The target is an archaeal Roadblock/LAMTOR2 domain-containing protein.

Target sequence: MSSRKSTKVALEEILLELEKSDPDIEASALVRRDGLIMAAALPEGIDKTLVAAMTAAVLNIGSRALEELKRGSLKELLVRGENGLICIMRATSDSVLSTIVRSEANIGLVLVEMRKAVQKISQILT

Starting antibody Fv, numbered sequentially along each chain: VH: QVQLQESGPGLVKPSQTLSLTCTVSGGSITSESYYWSWIRQPPGKGLEWIGVITYGGSTLYSPSLKSRVSISWDTSKNQFSLKLSSVTPADTAVYYCARMGKIGESRVYDYWGQGTMVTVSS VL: QSALTQPPSVSGTPGQSVTISCAGANNRIRNIDYVSWYQQLPGTAPKLMIYKLSKRPSGIPDRFSGSKSGNTASLTISGLQAEDEADYYCASRAGSYSYVFGTGTKLTVL

Computed backbone of the complex, before any changes:
Amino acid sequence: MSSRKSTKVALEEILLELEKSDPDIEASALVRRDGLIMAAALPEGIDKTLVAAMTAAVLNIGSRALEELKRGSLKELLVRGENGLICIMRATSDSVLSTIVRSEANIGLVLVEMRKAVQKISQILT
Amino acid sequence: QVQLQESGPGLVKPSQTLSLTCTVSGGSITSESYYWSWIRQPPGKGLEWIGVITYGGSTLYSPSLKSRVSISWDTSKNQFSLKLSSVTPADTAVYYCARMGKIGESRVYDYWGQGTMVTVSS
Amino acid sequence: QSALTQPPSVSGTPGQSVTISCAGANNRIRNIDYVSWYQQLPGTAPKLMIYKLSKRPSGIPDRFSGSKSGNTASLTISGLQAEDEADYYCASRAGSYSYVFGTGTKLTVL
Repeated sequence: MSSRKSTKVALEEILLELEKSDPDIEASALVRRDGLIMAAALPEGIDKTLVAAMTAAVLNIGSRALEELKRGSLKELLVRGENGLICIMRATSDSVLSTIVRSEANIGLVLVEMRKAVQKISQILT
Repeated sequence: QVQLQESGPGLVKPSQTLSLTCTVSGGSITSESYYWSWIRQPPGKGLEWIGVITYGGSTLYSPSLKSRVSISWDTSKNQFSLKLSSVTPADTAVYYCARMGKIGESRVYDYWGQGTMVTVSS
Repeated sequence: QSALTQPPSVSGTPGQSVTISCAGANNRIRNIDYVSWYQQLPGTAPKLMIYKLSKRPSGIPDRFSGSKSGNTASLTISGLQAEDEADYYCASRAGSYSYVFGTGTKLTVL
């Protein structure tokens, strides 16, 4: 655990710790609002570029809806499907943490762990 | 050509800690392409994944073993190690170290050590 | 993180084809297109035979093939030979870093 870790490695370690903290978190990525992947822990067959583009698109629609309805800046967004959830949480002013979560998950606990992760991410990036 | 070799005691007494080392030659354990794992096989039974250490040094363990298992490394010796605490005869198995490499977009165990038999017995 | 279920044993005679199935809990494998298969000859470490459901690494004979039907992956060994007698394991990722092996199938060549 050397003191000379790259930013990418440090962010990837945060994503690994997030996966360790909750077995219902199946994958995660740190995505810039412009659609660039900063770090990822994704299963095989999931295209990093597609995840980043979809995350950015969903984020933009959610942010727009909140703005139109005067509900403030986006903090987090949940997309629930038949077989799981996508949870998106603001990490910095220009990046979000996105997770793929099992349908059986305790969402409250997932969100708690995501908040811990975004705090660590913010410390590395600022 | 990458080669992996397990080493450690073949006999461990119950309640003690099983300790094994995997020596890697022909490639670096800190290469960003690879992850490193321990996998075991009780006699006459199937393969059981124990855990992984990444090229960055982070670890993840099987839920069934995580309270007793520790994987670590010594990058100066190009080695990674397994410790399994509080062993019982049920931990008797052949222990393999293995490299998780990448073929295309698929992650698979492409290089394995020969395996080392560890017997837990009084 | 349930084990992948395989039949405990299969048998065949030289020249026949045999098929080994691999199914996850509730008949689901999280990404069936990335199932891999390993052969373990007696007294040896496992050897990768199939990756990405149906791809063969260099040096693996084309009589080993992988396929799927619904949420079940299969390994088919055609032109069965005595040297194919071994244990066979399917495997897949259980998360971004974790891995799960199937229960294993003993192939006997009669």

All structures and binding effects described here are computed, and none of these antibodies has been made or measured.

## Trial 1: Two tyrosines and a serine

Heavy-chain Tyr55Phe is combined with light-chain Tyr34Val/Ser96Thr. In the starting design, the first baseline, Tyr55 rests on target Val9 and hydrogen-bonds to Glu12, Tyr34 lies against target Glu44 and Gly45, and Ser96 hydrogen-bonds to target Glu19 and the Ala41 backbone. The variant comes out behind in the prediction and is dropped. It cannot be placed reliably on the target. The missing hydroxyl at 55, the lost ring at 34 or the added methyl at 96 could each be responsible.

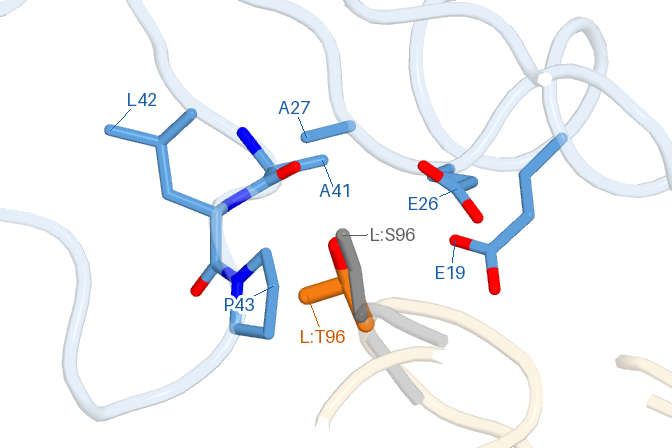
Light-chain Ser96Thr near target Glu19, Glu26 and Ala41, with the old side chain in gray, the new one in orange and target residues in blue. Throughout, dashed lines are the polar contacts of just the one model drawn; a bond that most other predictions lack is treated as absent in the text.

## Trial 2: Heavy-chain position 107

Heavy-chain Arg107Lys alters a CDR-H3 residue whose backbone hydrogen-bonds to target Glu44. Predicted binding is essentially unchanged, and the baseline stays. The variant's pose is uncertain, but a backbone bond needs no particular side chain, which may explain the indifference.

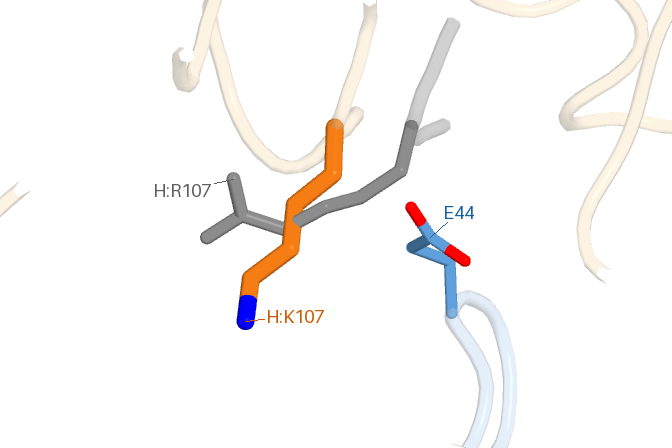
Heavy-chain Arg107Lys beside target Glu44.

## Trial 3: Aromatic rings near target Glu44

Heavy-chain Arg107Tyr joins light-chain Tyr34Phe. Both original residues meet target Glu44, Arg107 through its backbone and Tyr34 by packing that extends to target Gly45. The pair is predicted to boost binding and becomes the baseline. Tyr107 keeps the backbone bond and now also packs against the glutamate, while Phe34 preserves the old contacts without a hydroxyl. Rings plausibly suit this loop by covering its nonpolar atoms, though neither mutation can be credited alone.

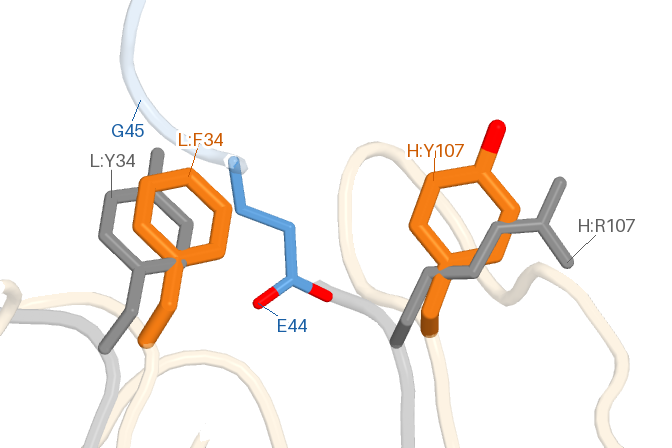
Light-chain Tyr34Phe and heavy-chain Arg107Tyr around target Glu44 and Gly45.

## Trial 4: Two aspartates

Heavy-chain Gly56Asp is paired with light-chain Arg93Asp. Gly56, in CDR-H2, grazes target Lys5, Val9 and Glu13, while Arg93, in CDR-L3, packs against target Glu44 and forms a salt bridge with it. The change is computed to be strongly unfavorable and is discarded. No dependable pose emerges. Asp93 would replace attraction to the glutamate with repulsion, and Asp56 might crowd the target helix.

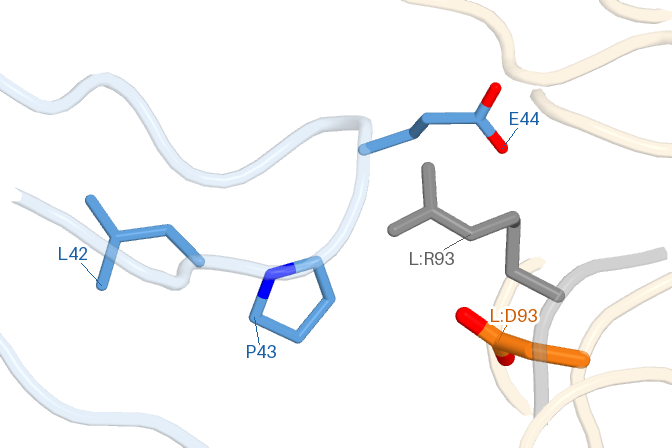
Light-chain Arg93Asp, overlaid on the earlier pose, near target Leu42, Pro43 and Glu44.

## Trial 5: Smaller side chains

Heavy-chain Tyr55Ala accompanies light-chain Arg30Gly/Tyr97Gly. Tyr55 hydrogen-bonds to target Glu12, Arg30 brushes target Glu26 and Pro43, and Tyr97 packs against target Leu16 and Ala41. This variant falls far behind in the prediction, leaving the baseline in place. Its binding geometry is unresolved. Removing both tyrosines probably costs a hydrogen bond and hydrophobic packing, and the new glycines may loosen their loops.

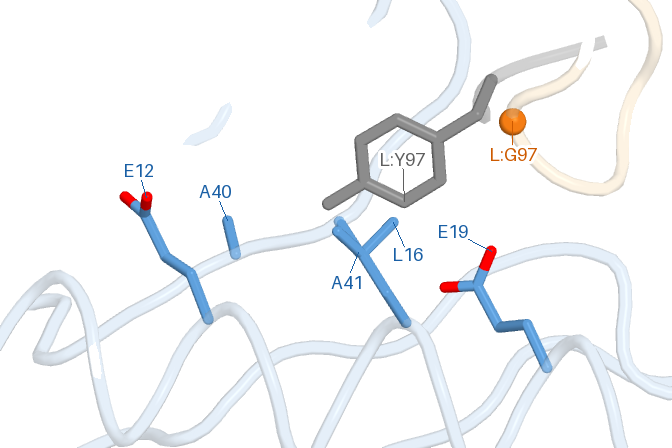
Light-chain Tyr97Gly near target Leu16, Glu19 and Ala41.

## Trial 6: Light-chain position 34

Light-chain Phe34Arg replaces the CDR-L1 ring that covers target Glu44 and Gly45. On its own, the mutation is predicted to diminish binding sharply, so Phe34 stays. The model finds no convincing complex. Although a positive charge might seem a natural partner for glutamate, this site appears to need a flat packing surface that flexible arginine supplies poorly.

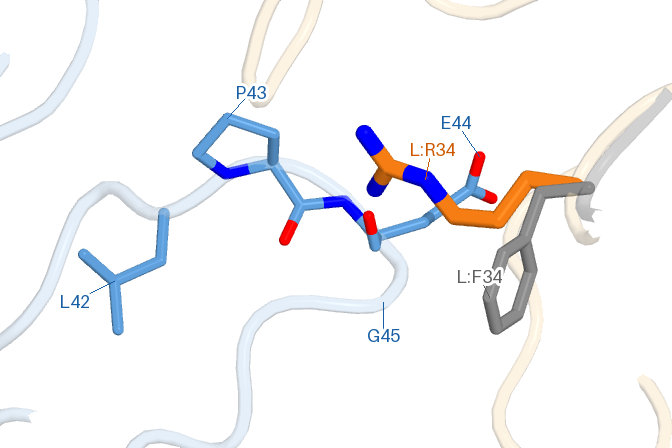
Light-chain Phe34Arg, superposed on the earlier pose, beside target Glu44 and Gly45.

## Trial 7: A glycine and two arginines

Heavy-chain Gly56Ile is tested with light-chain Arg30Leu/Arg93Glu. Gly56 skims target Lys5, Val9 and Glu13, Arg30 lightly contacts target Glu26 and Pro43, and Arg93 pairs with target Glu44. The combination is computed to be highly unfavorable and is set aside. Its orientation on the target is unclear. As in trial 4, an acid at 93 coincides with a larger residue at 56, so charge repulsion and crowding cannot be separated.

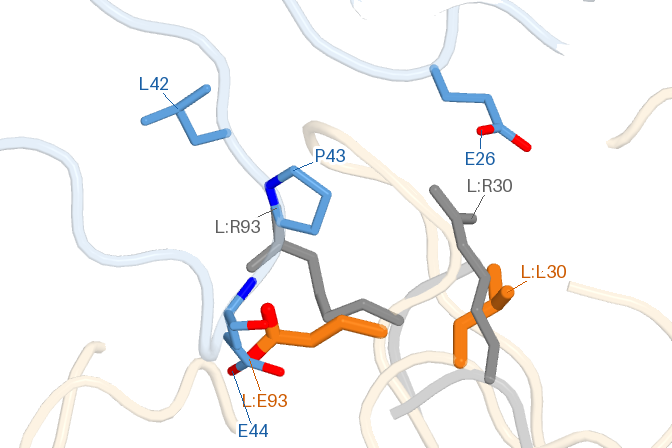
Light-chain Arg93Glu/Arg30Leu, laid onto the earlier pose, near target Glu26, Pro43 and Glu44.

## Trial 8: Heavy-chain positions 58 and 107

Heavy-chain Ser58Ala/Tyr107Arg changes a serine that touches target Leu16 and restores arginine where tyrosine packs and makes a backbone bond with target Glu44. The variant comes out behind in the prediction and is not kept. With no trustworthy pose, the cause is open. Losing the ring at 107 would fit trial 3, but the serine's hydroxyl may matter too.

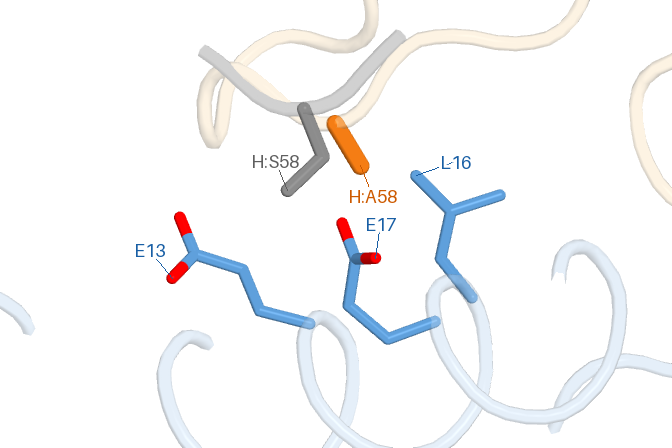
Heavy-chain Ser58Ala, overlaid on the earlier pose, near target Glu13, Leu16 and Glu17.

## Trial 9: Heavy-chain positions 57 and 106

Heavy-chain Gly57Tyr/Ser106Ala alters residues that make only glancing contact with target Glu13 and Glu44, respectively. A large loss of binding is predicted, and the baseline stands. The variant has no well-defined placement. Such light contacts do not explain the loss, although the CDR-H2 turn may depend on backbone angles that glycine adopts most easily.

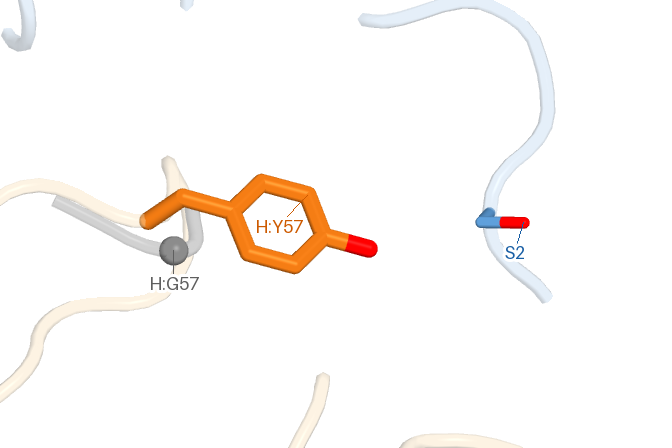
Heavy-chain Gly57Tyr with target Ser2.

## Trial 10: Light-chain position 33

Light-chain Asp33Asn neutralizes a CDR-L1 residue with no persistent target contact. It is computed to be favorable and joins the baseline. Asn33 also stays clear of the target, but light-chain Arg28 now packs against target Glu26 and forms a salt bridge with it. Removing a nearby negative charge may free that arginine or ease the loop's approach to an acidic surface.

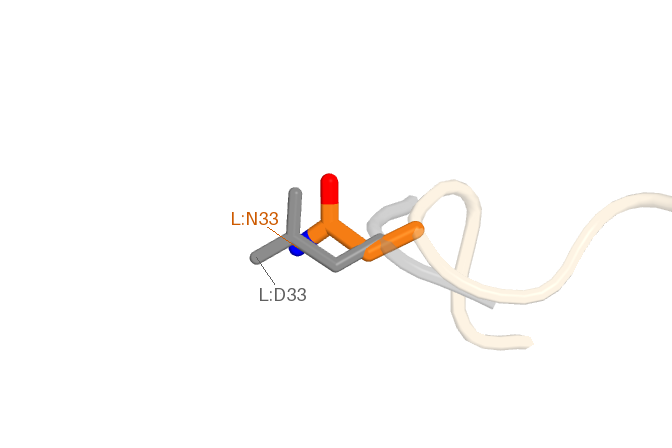
Light-chain Asp33Asn, with no target residue near enough to draw.

## Trial 11: A histidine and a glutamate

Heavy-chain Tyr55His comes with light-chain Gly95Glu. Tyr55 packs on target Val9 and hydrogen-bonds to Glu12, while Gly95 just reaches target Pro43. Together they are predicted to diminish binding, and neither is retained.

His55 reproduces the tyrosine's contacts and Glu95 makes no lasting ones, but the pose shifts. Heavy-chain Thr54 and Ser58 gain hydrogen bonds to target Glu13. Meanwhile, light-chain Arg28 loses target Glu26, and light-chain Ser96 loses its bond to the target Ala41 backbone. The light-chain losses seem to outweigh the gains.

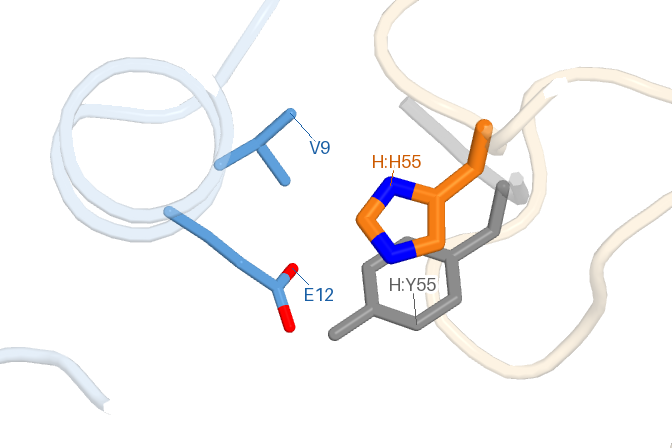
Heavy-chain Tyr55His beside target Val9 and Glu12.

## Trial 12: CDR-H3 and CDR-L1

Heavy-chain Met100Glu/Gly101Ser is combined with light-chain Ile29Thr. Only Ile29 reaches the target, brushing Glu26. The variant comes out ahead in the prediction, and all three mutations enter the baseline. None of the new residues holds a steady target contact, but light-chain Ser96 gains packing against target Leu42. An indirect adjustment of the loops is plausible, with no single mutation identifiable as its source.

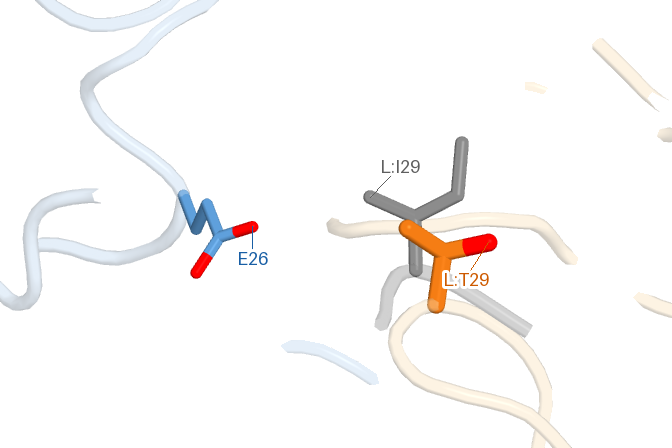
Light-chain Ile29Thr near target Glu26.

## Trial 13: Two asparagines

Heavy-chain Gly56Asn is paired with light-chain Phe34Asn. In the current baseline, the Gly56 backbone hydrogen-bonds to target Lys5, and Phe34 covers target Glu44 and Gly45. The pair is predicted to diminish binding greatly and is rejected. No reliable complex is modelled. Either change could be responsible, since every earlier variant that replaces this glycine or gives up this ring also loses ground.

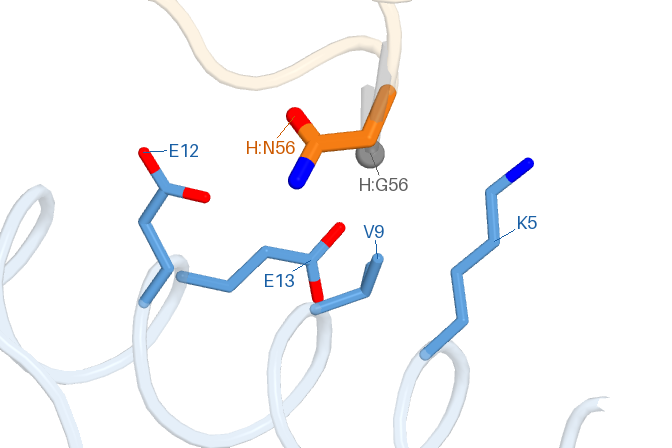
Heavy-chain Gly56Asn near target Lys5, Val9, Glu12 and Glu13.

## Trial 14: Two threonines

Light-chain Lys55Thr/Ser98Thr changes positions in CDR-L2 and CDR-L3, neither in regular contact with the target. The result is computed to be favorable, making this the new baseline. Neither threonine engages the target, so the contacts leave the gain unexplained.

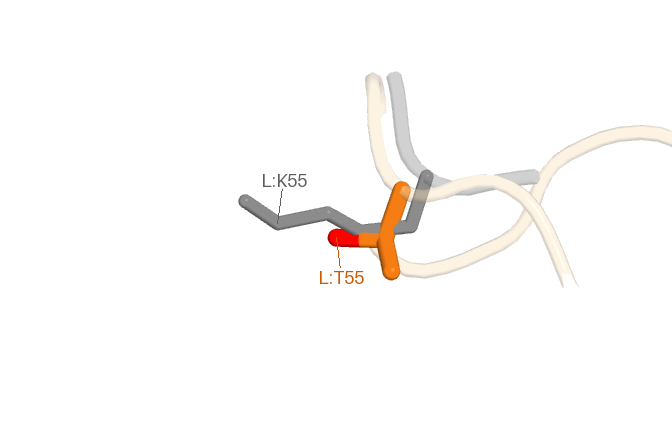
Light-chain Lys55Thr, with no target residue within drawing range.

## Trial 15: A charge reversal in CDR-H3

Heavy-chain Lys102Glu accompanies light-chain Val35Ile. Lys102 sits near the like-charged target Lys48, while Val35 has no stable target contact. The variant comes out about level in the prediction, so the baseline is retained. The like-charge pairing disappears, but neither new residue engages the target, and light-chain Asn31 loses its hydrogen bond to the target Glu44 backbone. These effects may cancel.

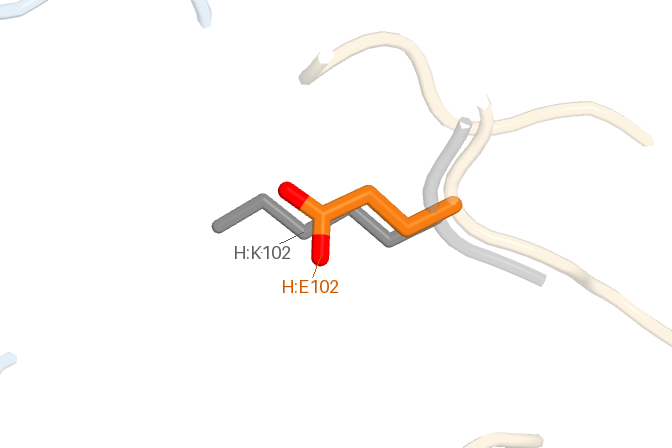
Heavy-chain Lys102Glu, with no target residue close enough to show.

## Trial 16: Heavy-chain positions 59 and 105

In heavy-chain Thr59Pro/Glu105Lys, the original threonine hydrogen-bonds to target Lys20 through both backbone and side chain, and the glutamate grazes target Glu44. The change is computed to be unfavorable and is not adopted. Pro59 keeps only the backbone bond, and Lys105 remains a marginal contact. Heavy-chain Lys102 no longer sits near target Lys48, but that relief may be too small to offset the missing threonine hydroxyl.

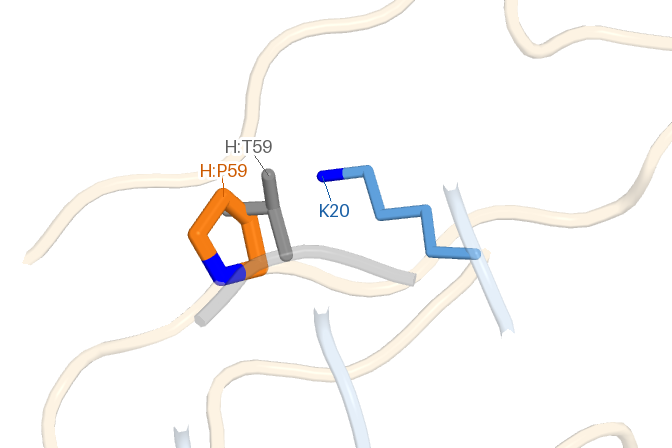
Heavy-chain Thr59Pro beside target Lys20.

## Trial 17: Three heavy-chain hydroxyls

Heavy-chain Thr30Ile/Thr54Ile/Ser58Gly removes hydroxyls from CDR-H1 and CDR-H2. Thr30 has no lasting target contact, but by now Thr54 hydrogen-bonds to target Glu13, and Ser58 to target Glu13 and Glu17. The variant lands far behind in the prediction and is dropped. Its pose cannot be established. Neither isoleucine nor glycine can donate a side-chain hydrogen bond, so the helix's glutamates probably lose their partners.

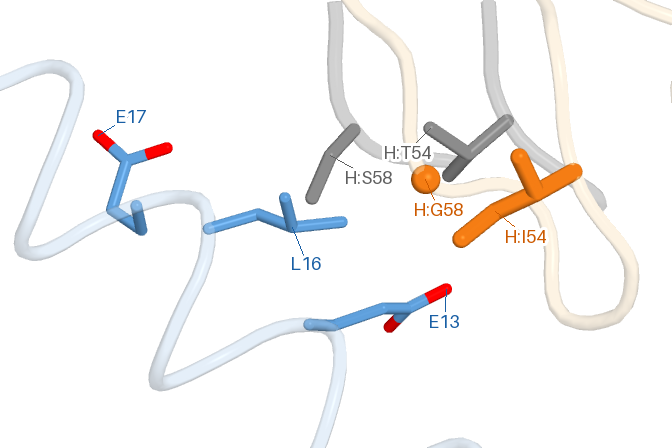
Heavy-chain Ser58Gly/Thr54Ile near target Glu13, Leu16 and Glu17.

## What the target wants

The best design is the baseline from trial 14, carrying heavy-chain Met100Glu/Gly101Ser/Arg107Tyr and light-chain Ile29Thr/Asp33Asn/Tyr34Phe/Lys55Thr/Ser98Thr. It comes out far ahead of the starting design in the prediction, with a confidently modelled interface.

Final sequence: VH: QVQLQESGPGLVKPSQTLSLTCTVSGGSITSESYYWSWIRQPPGKGLEWIGVITYGGSTLYSPSLKSRVSISWDTSKNQFSLKLSSVTPADTAVYYCARESKIGESYVYDYWGQGTMVTVSS VL: QSALTQPPSVSGTPGQSVTISCAGANNRTRNINFVSWYQQLPGTAPKLMIYKLSTRPSGIPDRFSGSKSGNTASLTISGLQAEDEADYYCASRAGSYTYVFGTGTKLTVL

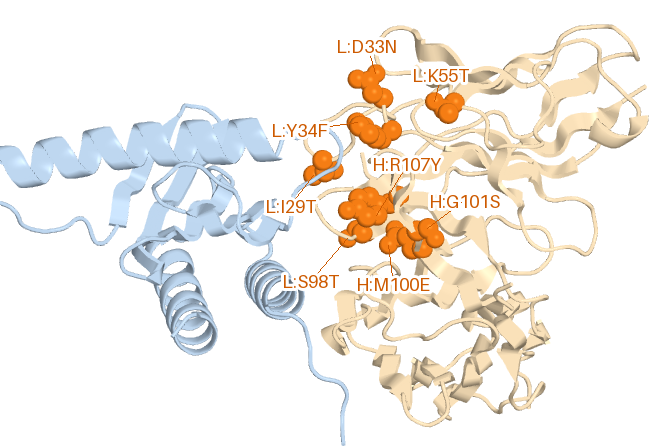
The final complex, with the target in pale blue, the binder in pale orange and side chains that differ from the start as orange spheres.

Along the target's N-terminal helix, the predictions favor hydrogen-bonding side chains interspersed with nonpolar packing. Heavy-chain Tyr55 meets target Val9 and Glu12, the small hydroxyl residues at heavy-chain 54, 58 and 59 engage target Glu13, Glu17 and Lys20, and heavy-chain Leu60 covers target Leu16 and Lys20. Heavy-chain Glu32 adds contacts with target Ser6 and Val9.

Around target Glu44 and Gly45, they favor aromatic rings at light-chain 34 and heavy-chain 107, supported by light-chain Asn31 and Arg93, the latter by packing in the final model. Light-chain Arg28 supplies a positive partner for target Glu26, apparently helped by a neutral residue at light-chain 33. Light-chain Ser96 fits between target Glu19 and the backbone of target Glu26 and Ala41.

The clearest change to avoid is arginine in place of the ring at light-chain 34. On evidence from combined mutations, the predictions also disfavor acids at light-chain 93, larger residues in place of heavy-chain Gly56 or Gly57, removal of the CDR-H2 hydroxyls, and truncation of heavy-chain Tyr55 or light-chain Tyr97. They favor preserving these features while adjusting the surrounding loop positions, where several computed gains arise without the new residue touching the target.